Researcher: The target is an Rpn family recombination-promoting nuclease/putative transposase from an uncultured Acetatifactor species, possibly a single domain: MSLIEHKTAPDYNVCMQVFRYMVYIWETYEREAETVQEGMSKRQGFLYPPILPIVYYEGARQWNVPLNFRSRIREGQTFGKYLPDFEYYLVPLRDFSNEALMEKGDEISLVMMINKLQTAEDVEKFRKLFMRPRYAP

The starting binder is a nanobody: QVQLQESGGGLVQAGGSLRLSCAASGNTFGNFWMGWYRQAPGKEREFVAAIDIFGNIKYADSVKGRFTISRDNAKNTVYLQMNSLKPEDTAVYYCASGGLRYWGQGTQVTVSS

Predicted starting complex, target first:
Amino acid sequence: MSLIEHKTAPDYNVCMQVFRYMVYIWETYEREAETVQEGMSKRQGFLYPPILPIVYYEGARQWNVPLNFRSRIREGQTFGKYLPDFEYYLVPLRDFSNEALMEKGDEISLVMMINKLQTAEDVEKFRKLFMRPRYAP
Amino acid sequence: QVQLQESGGGLVQAGGSLRLSCAASGNTFGNFWMGWYRQAPGKEREFVAAIDIFGNIKYADSVKGRFTISRDNAKNTVYLQMNSLKPEDTAVYYCASGGLRYWGQGTQVTVSS
């Protein structure tokens, strides 16, 4: 499953923001499993959903925010493996041609999808970026 | 807010089969597990079956081997195939989602002897 954060400007705290959403999703999944059967989430075989954090960026400024979480932690290298670390996948739309966006759209559909698009207009806008004809003027 | 719409209930002879459907609409965030519960007259509502978005399944002991739950994530729809039906399966069947926060209105299943 994918988690998509939509940005119009660089945000140095975006990795923490997506991490909060990932934890919220994992907690929600756990809570639902417990309503089906008490203790289900405590079993050895219980696994949380895999979540791919994606940052969908359509701003004009260059995205210069680090991709990894540990860069946001004071002395993150000192504690190494004892700290959470992950990267978000950046989609900087203004850096891609229409043809590259069409190819990227296929990869994104394989990985997963958008949760900041909360209106039909937002969903349609995203879909048009990945469904545009190659010969469009 | 999630809306659940059940269908497929009815009257059937013992040993027969029915297939229930439950379609979810609205904001479906958190509907990781969807399931079926049933309530016979004068009895408490009881768990029947549940399935998550990855295909993990849980059945009540009383229906194992006779009922099959399945899910179509693209349609946000859950199905309950009920085979070898018994008079004891007579109940109103409710679809539930979101950790039992959302419920359908129920569909009547009646199994005659």
């Amino acid at each position: 499953m994918s988690l998509i954060e939509h940005k119009t400007a660089p945000d140095y705290n975006v990795c923490m923001q997506v991490f909060r959403y990932m934890v919220y999703i994992w907690e929600t999944y756990e809570r639902e499993a417990e309503t089906v059967q008490e203790g289900m989430s405590k079993r050895q075989g219980f696994l949380y959903p895999p979540i791919l954090p994606i940052v969908y960026y359509e701003g004009a400024r260059q995205w210069n925010v680090p991709l990894n979480f540990r860069s946001r932690i004071r002395e993150g290298q000192t504690f190494g493996k004892y700290l959470p670390d992950f990267e978000y996948y950046l989609v900087p739309l203004r850096d891609f041609s229409n043809e590259a966006l069409m190819e990227k759209g296929d990869e994104i559909s394989l990985v997963m999808m958008i949760n900041k698009l909360q209106t039909a207009e937002d969903v349609e806008k995203f879909r048009k970026l990945f469904m545009r004809p190659r010969y469009a003027p | 807010q999630v809306q659940l719409q059940e269908s497929g209930g009815g009257l059937v002879q013992a040993g027969g089969s029915l297939r229930l459907s439950c379609a979810a609409s609205g904001n479906t965030f958190g509907n990781f597990w969807m399931g079926w519960y049933r309530q016979a007259p004068g009895k408490e509502r009881e768990f029947v079956a549940a399935i998550d978005i990855f295909g993990n399944i849980k059945y009540a002991d009383s229906v194992k081997g006779r009922f099959t739950i399945s899910r179509d994530n693209a349609k946000n729809t859950v199905y309950l195939q009920m085979n070898s039906l018994k008079p004891e399966d007579t109940a109103v069947y409710y679809c539930a989602s979101g950790g039992l926060r959302y419920w359908g209105q129920g569909t009547q299943v009646t199994v005659s002897s």

Where do they meet?

Modeller: Mainly on a helical stretch of the target from Y24 to M40, alongside M1 and the loop residues P49 and P50. The binder's CDR1 supplies F29, F32 and W33, CDR2 supplies D52, F54 and K58, and CDR3 supplies L100. Numbering is sequential along each chain, with no antibody scheme. All structures and binding effects here are computed rather than measured, so they may be mistaken.

Researcher: What happens with F29H in CDR1 and G99S in CDR3?

Modeller: The mutant ranks lower than the start. F29 lay against the target's Y24 and I25, while G99 grazed its E32 and T35. Polar histidine may suit that hydrophobic patch poorly, but the mutant cannot be placed reliably, and either substitution could be responsible.

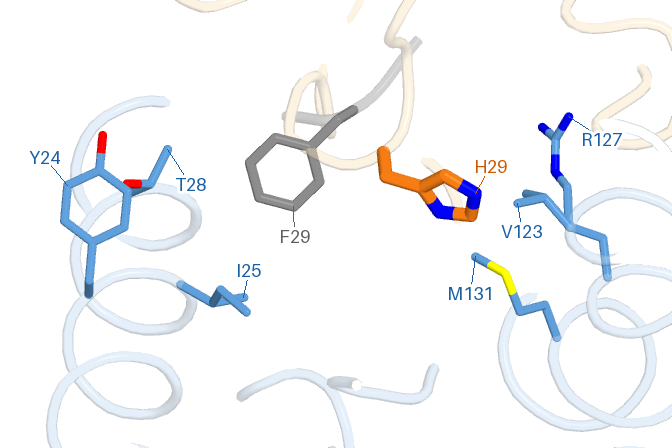
F29H near target Y24, I25 and T28, with the old side chain gray, the new one orange and target residues blue. Only one of the repeated predictions is pictured each time, with dashes for its possible hydrogen bonds; the text follows the consensus of the predictions, so the two can differ.

Researcher: And F29W with W33Y?

Modeller: That pair is predicted to be very damaging. W33 covered the target's E32, A33, V36 and M40, and no dependable binding arrangement remains. Both positions stay aromatic, which suggests that ring size and shape matter at one or both.

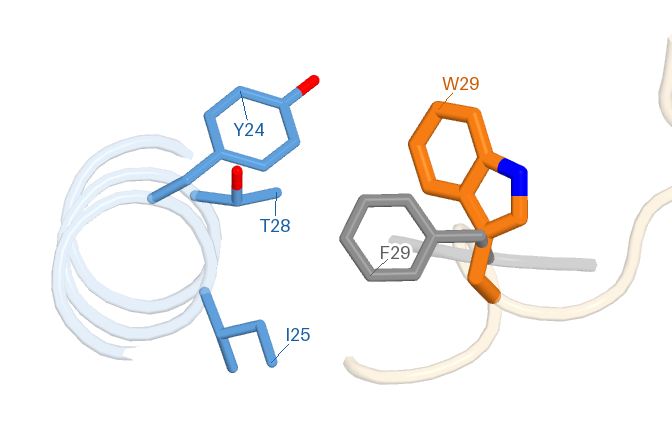
F29W, laid onto the earlier pose, beside target Y24, I25 and T28.

Researcher: What about N31G in CDR1 with R101D in CDR3?

Modeller: This ranks higher and becomes the running best. N31 only brushed the target's E32, whereas G31 makes a backbone hydrogen bond to it as the binder shifts. Glycine's flexibility may allow that approach. Neither residue at binder position 101 has a steady contact here, though a contribution from the charge reversal cannot be excluded.

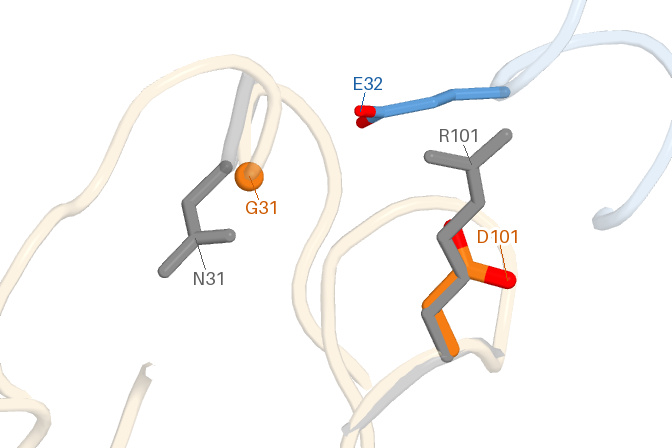
N31G and R101D with target E32, the old binder laid onto the new pose.

Researcher: How does W33H with F54Y compare?

Modeller: It ranks lower than the running best. H33 adds a hydrogen bond to target E32 and a contact with Y29, but misses M40. In the altered pose, Y54 loses target P50 and K58 loses target V36. The new polar bond may not repay the lost hydrophobic contact.

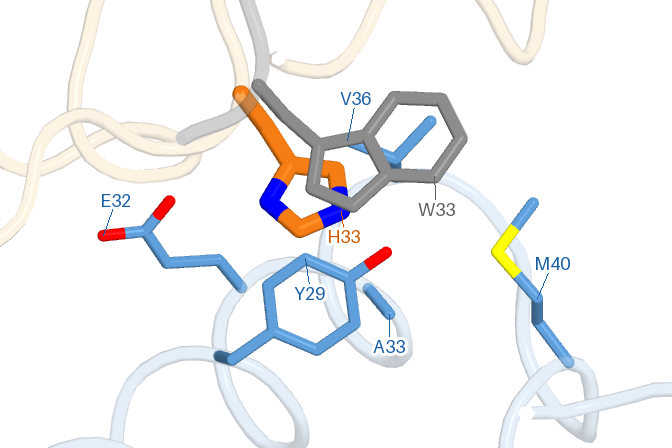
W33H among target Y29, E32, A33, V36 and M40.

Researcher: F32H with G98A in CDR3?

Modeller: Far lower in rank. F32 nestled among the target's M1, I25, T28, Y29 and E32, while G98 scarcely reached E32. A polar ring in that largely hydrophobic pocket is a plausible cause, but the mutant has no trustworthy placement, and G98A may contribute.

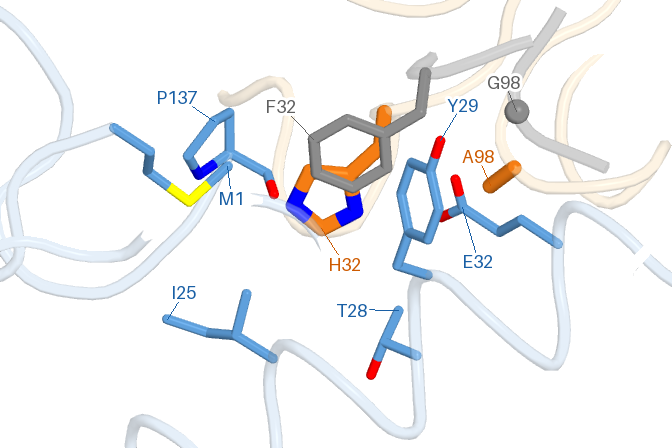
F32H and G98A with target M1, I25, T28, Y29 and E32.

Researcher: What do W33V and L100N do?

Modeller: They are predicted to be severely damaging. Valine is too small to span tryptophan's footprint, and asparagine replaces a leucine that rested on target T35. Losing so much nonpolar surface may be why no convincing complex emerges.

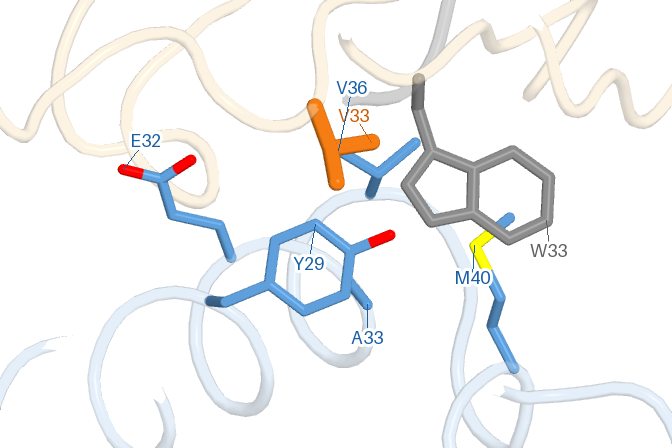
W33V facing target Y29, E32, A33, V36 and M40.

Researcher: And F32I with K58T?

Modeller: This mutant ranks much lower, and its placement is uncertain. Isoleucine keeps binder position 32 hydrophobic but lacks the flat ring, while threonine shortens a side chain that reached target V36 and Q37. The pocket may need phenylalanine's shape, although the two effects are not separated.

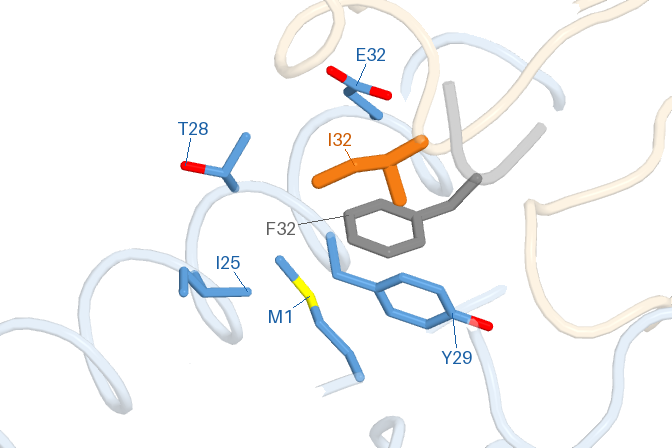
F32I among target M1, I25, T28, Y29 and E32.

Researcher: What about F29M with K58E?

Modeller: The pair is predicted to be damaging. In the running best, F29 meets target Y24, I25, T28, L110, M112 and I114; M29 meets L129 instead. E58 contacts target M40 and forms a salt bridge with R43, but the binder moves and its G31 loses the bond to E32. The new charge pair apparently does not compensate.

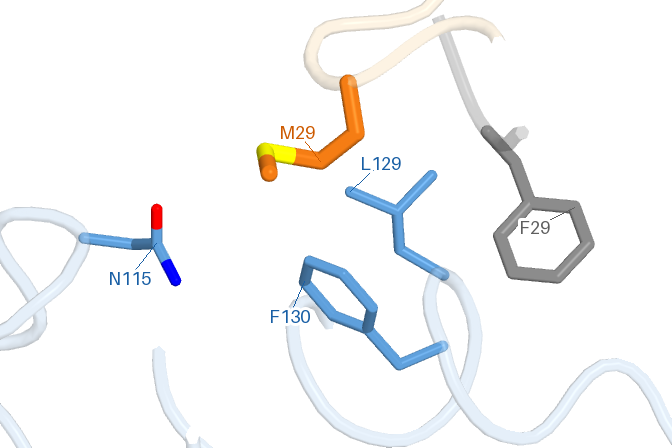
F29M near target N115, L129 and F130, the old binder laid onto the new pose.

Researcher: And F29M with K58S?

Modeller: That also ranks lower. S58 hydrogen-bonds to target Q37, and the shifted M29 lies along target R132, P133 and R134, with a backbone bond to P133. Both methionine mutants leave the Y24 and I25 patch, suggesting that phenylalanine holds CDR1 there better, though both also lack K58.

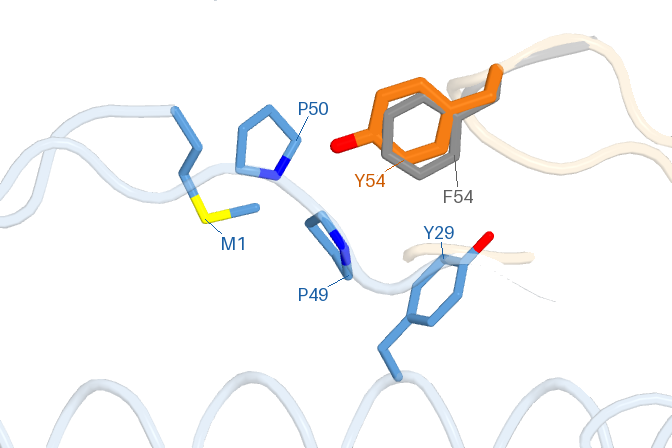
F29M near target R132, P133 and R134, the old binder laid onto the new pose.

Researcher: How do F54Y and G99L fare?

Modeller: They rank lower. Y54 retains target Y29, P49 and P50, and L99 gains packing against target R31 and E32 as the pose changes. These contacts do not explain the drop.

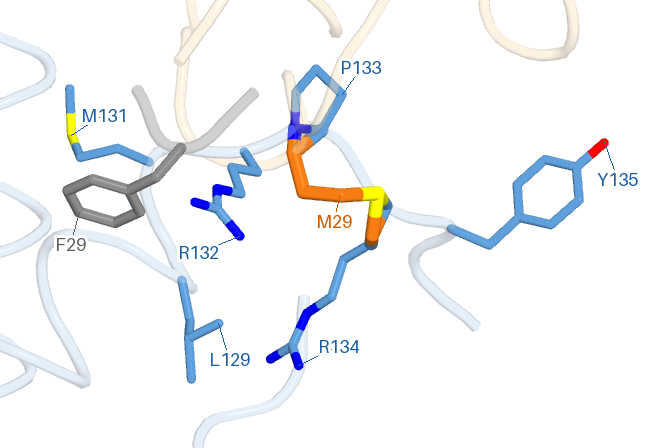
F54Y with target Y29, P49 and P50, the old binder laid onto the new pose.

Researcher: F54M with L100K?

Modeller: Together they are predicted to be advantageous, and both are carried forward. M54 keeps the target's two prolines but releases Y29, which the binder's W33 now contacts. K100 still lies against target T35 and adds a backbone hydrogen bond, while K58 leaves V36. Flexible side chains may let the binder settle better, but neither earns the credit alone.

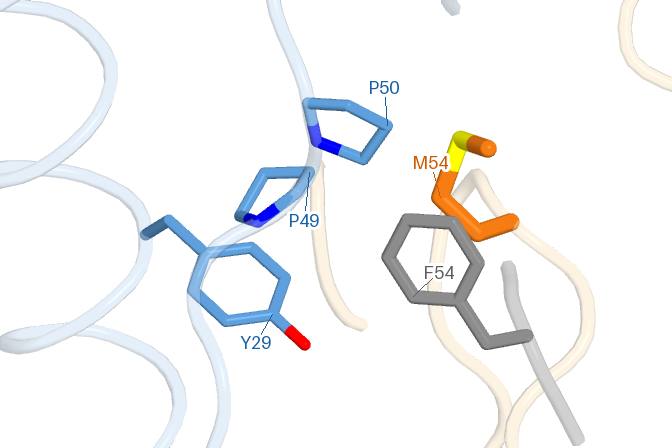
F54M beside target Y29, P49 and P50.

Researcher: What about D52E and I57T, both in CDR2?

Modeller: The mutant ranks higher and is the new running best. E52 hydrogen-bonds to and lies against target Y29, as D52 did, and binder position 57 has no steady contact before or after. The binder's I53 gains target P49. Perhaps the longer glutamate lets the loop adjust while keeping its bond, though T57 could act indirectly.

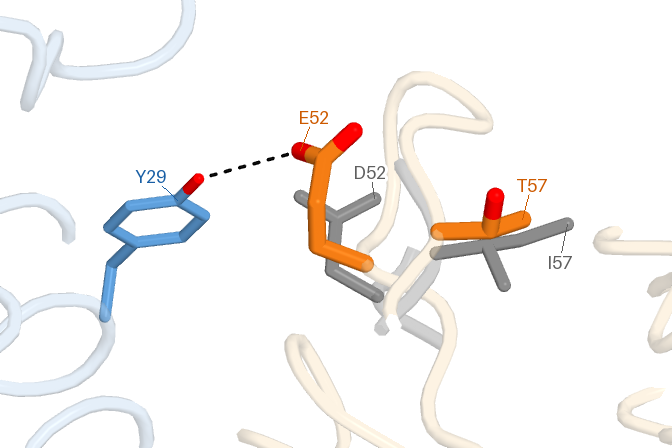
D52E and I57T with target Y29.

Researcher: And T28V in the binder's CDR1, with G99A?

Modeller: That ranks far lower. V28 only skims target I114, where threonine had no steady partner, and A99 only skims E32. The binder shifts, gaining a framework contact from F47 to V36, but losing I53's contact with P49, K100's bond to T35 and a salt bridge that D101 now makes with target R31 in the running best. Even a methyl group at 99 may displace CDR3.

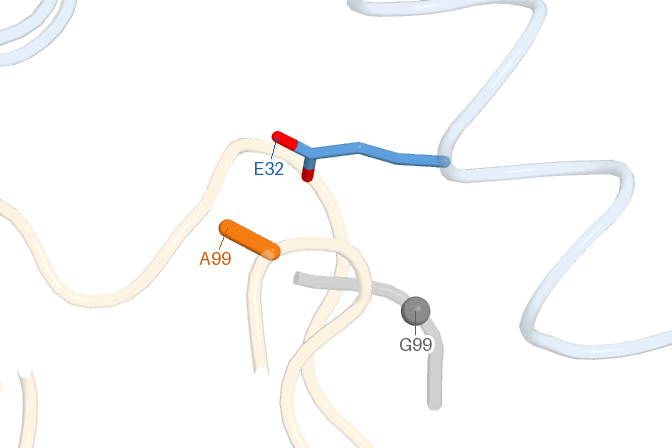
G99A near target E32, the old binder laid onto the new pose.

Researcher: What do F29V and G31S give?

Modeller: A strongly damaging result is predicted. V29 loses target Y24, I25 and T28, S31 lacks glycine's backbone bond to E32, and I53 leaves P49 as the binder moves. Removing two CDR1 attachments at once probably accounts for the large drop.

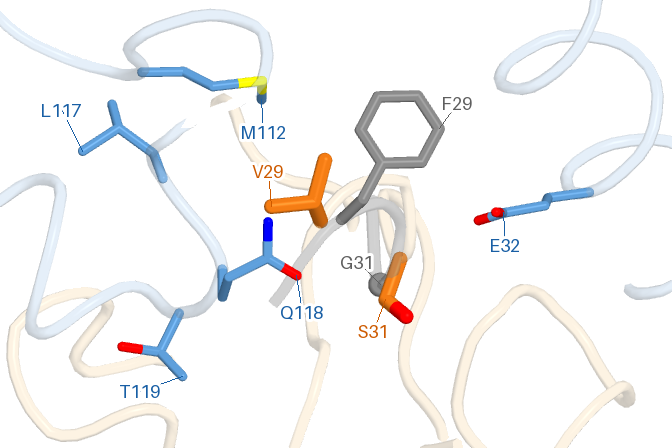
F29V and G31S with target E32, M112 and L117, the old binder laid onto the new pose.

Researcher: And G30L in CDR1 with M54F?

Modeller: This ranks much lower. F54 keeps both target prolines, but L30 finds no steady partner where glycine brushed target T28 and E32. The binder's F47 and A50 move onto V36, while F29 loses its whole patch. Since earlier designs accommodated F54, leucine may be distorting CDR1, though that is not isolated.

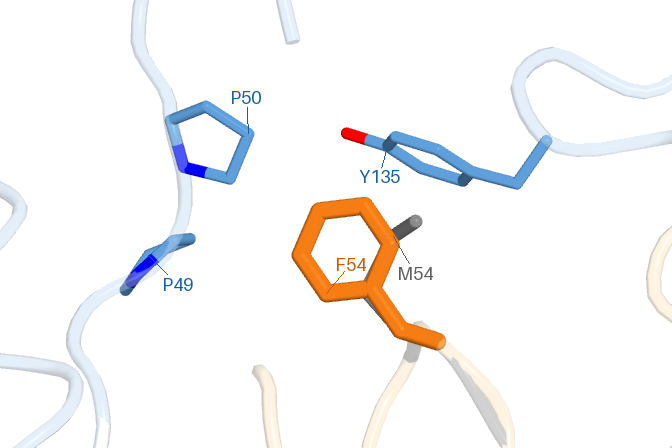
M54F with target P49, P50 and Y135, the old binder laid onto the new pose.

Researcher: Which design is best overall?

Modeller: The one carrying N31G, D52E, F54M, I57T, L100K and R101D. It ranks far higher than the start, with a confidently predicted interface: QVQLQESGGGLVQAGGSLRLSCAASGNTFGGFWMGWYRQAPGKEREFVAAIEIMGNTKYADSVKGRFTISRDNAKNTVYLQMNSLKPEDTAVYYCASGGKDYWGQGTQVTVSS

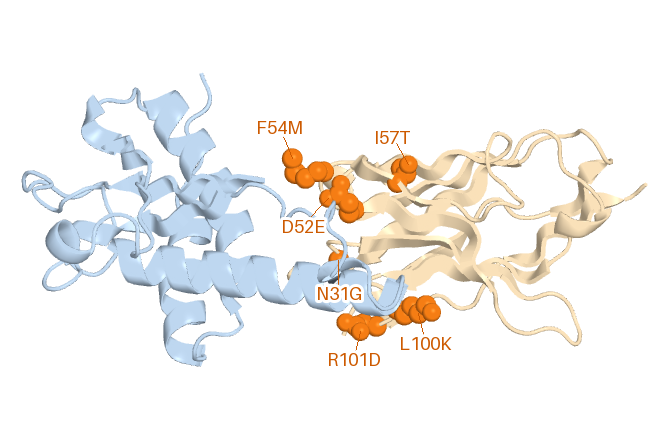
The final complex, with the target pale blue, the binder pale orange and side chains that differ from the start as orange spheres.

Researcher: So what does this target want from a binder?

Modeller: The predictions favor an aromatic CDR1 core: F29 on the target's Y24, I25 and T28, F32 in the pocket by M1 and Y29, and W33 stretching from Y29 to M40. The binder's G31, F32 and W33 all make backbone hydrogen bonds to target E32.

Around that core, they favor E52 bonding to target Y29, hydrophobic I53 and M54 at the proline loop, and a long K58 reaching Q37, despite the like charge of target R43 nearby. In CDR3, K100 holds target T35 and acidic D101 pairs with R31.

They disfavor replacing the three CDR1 aromatics, putting tyrosine at 54, or adding side chains to the binder's glycines at 30, 31, 98 and 99. Every substitution came paired with another, so each single-position preference remains an inference.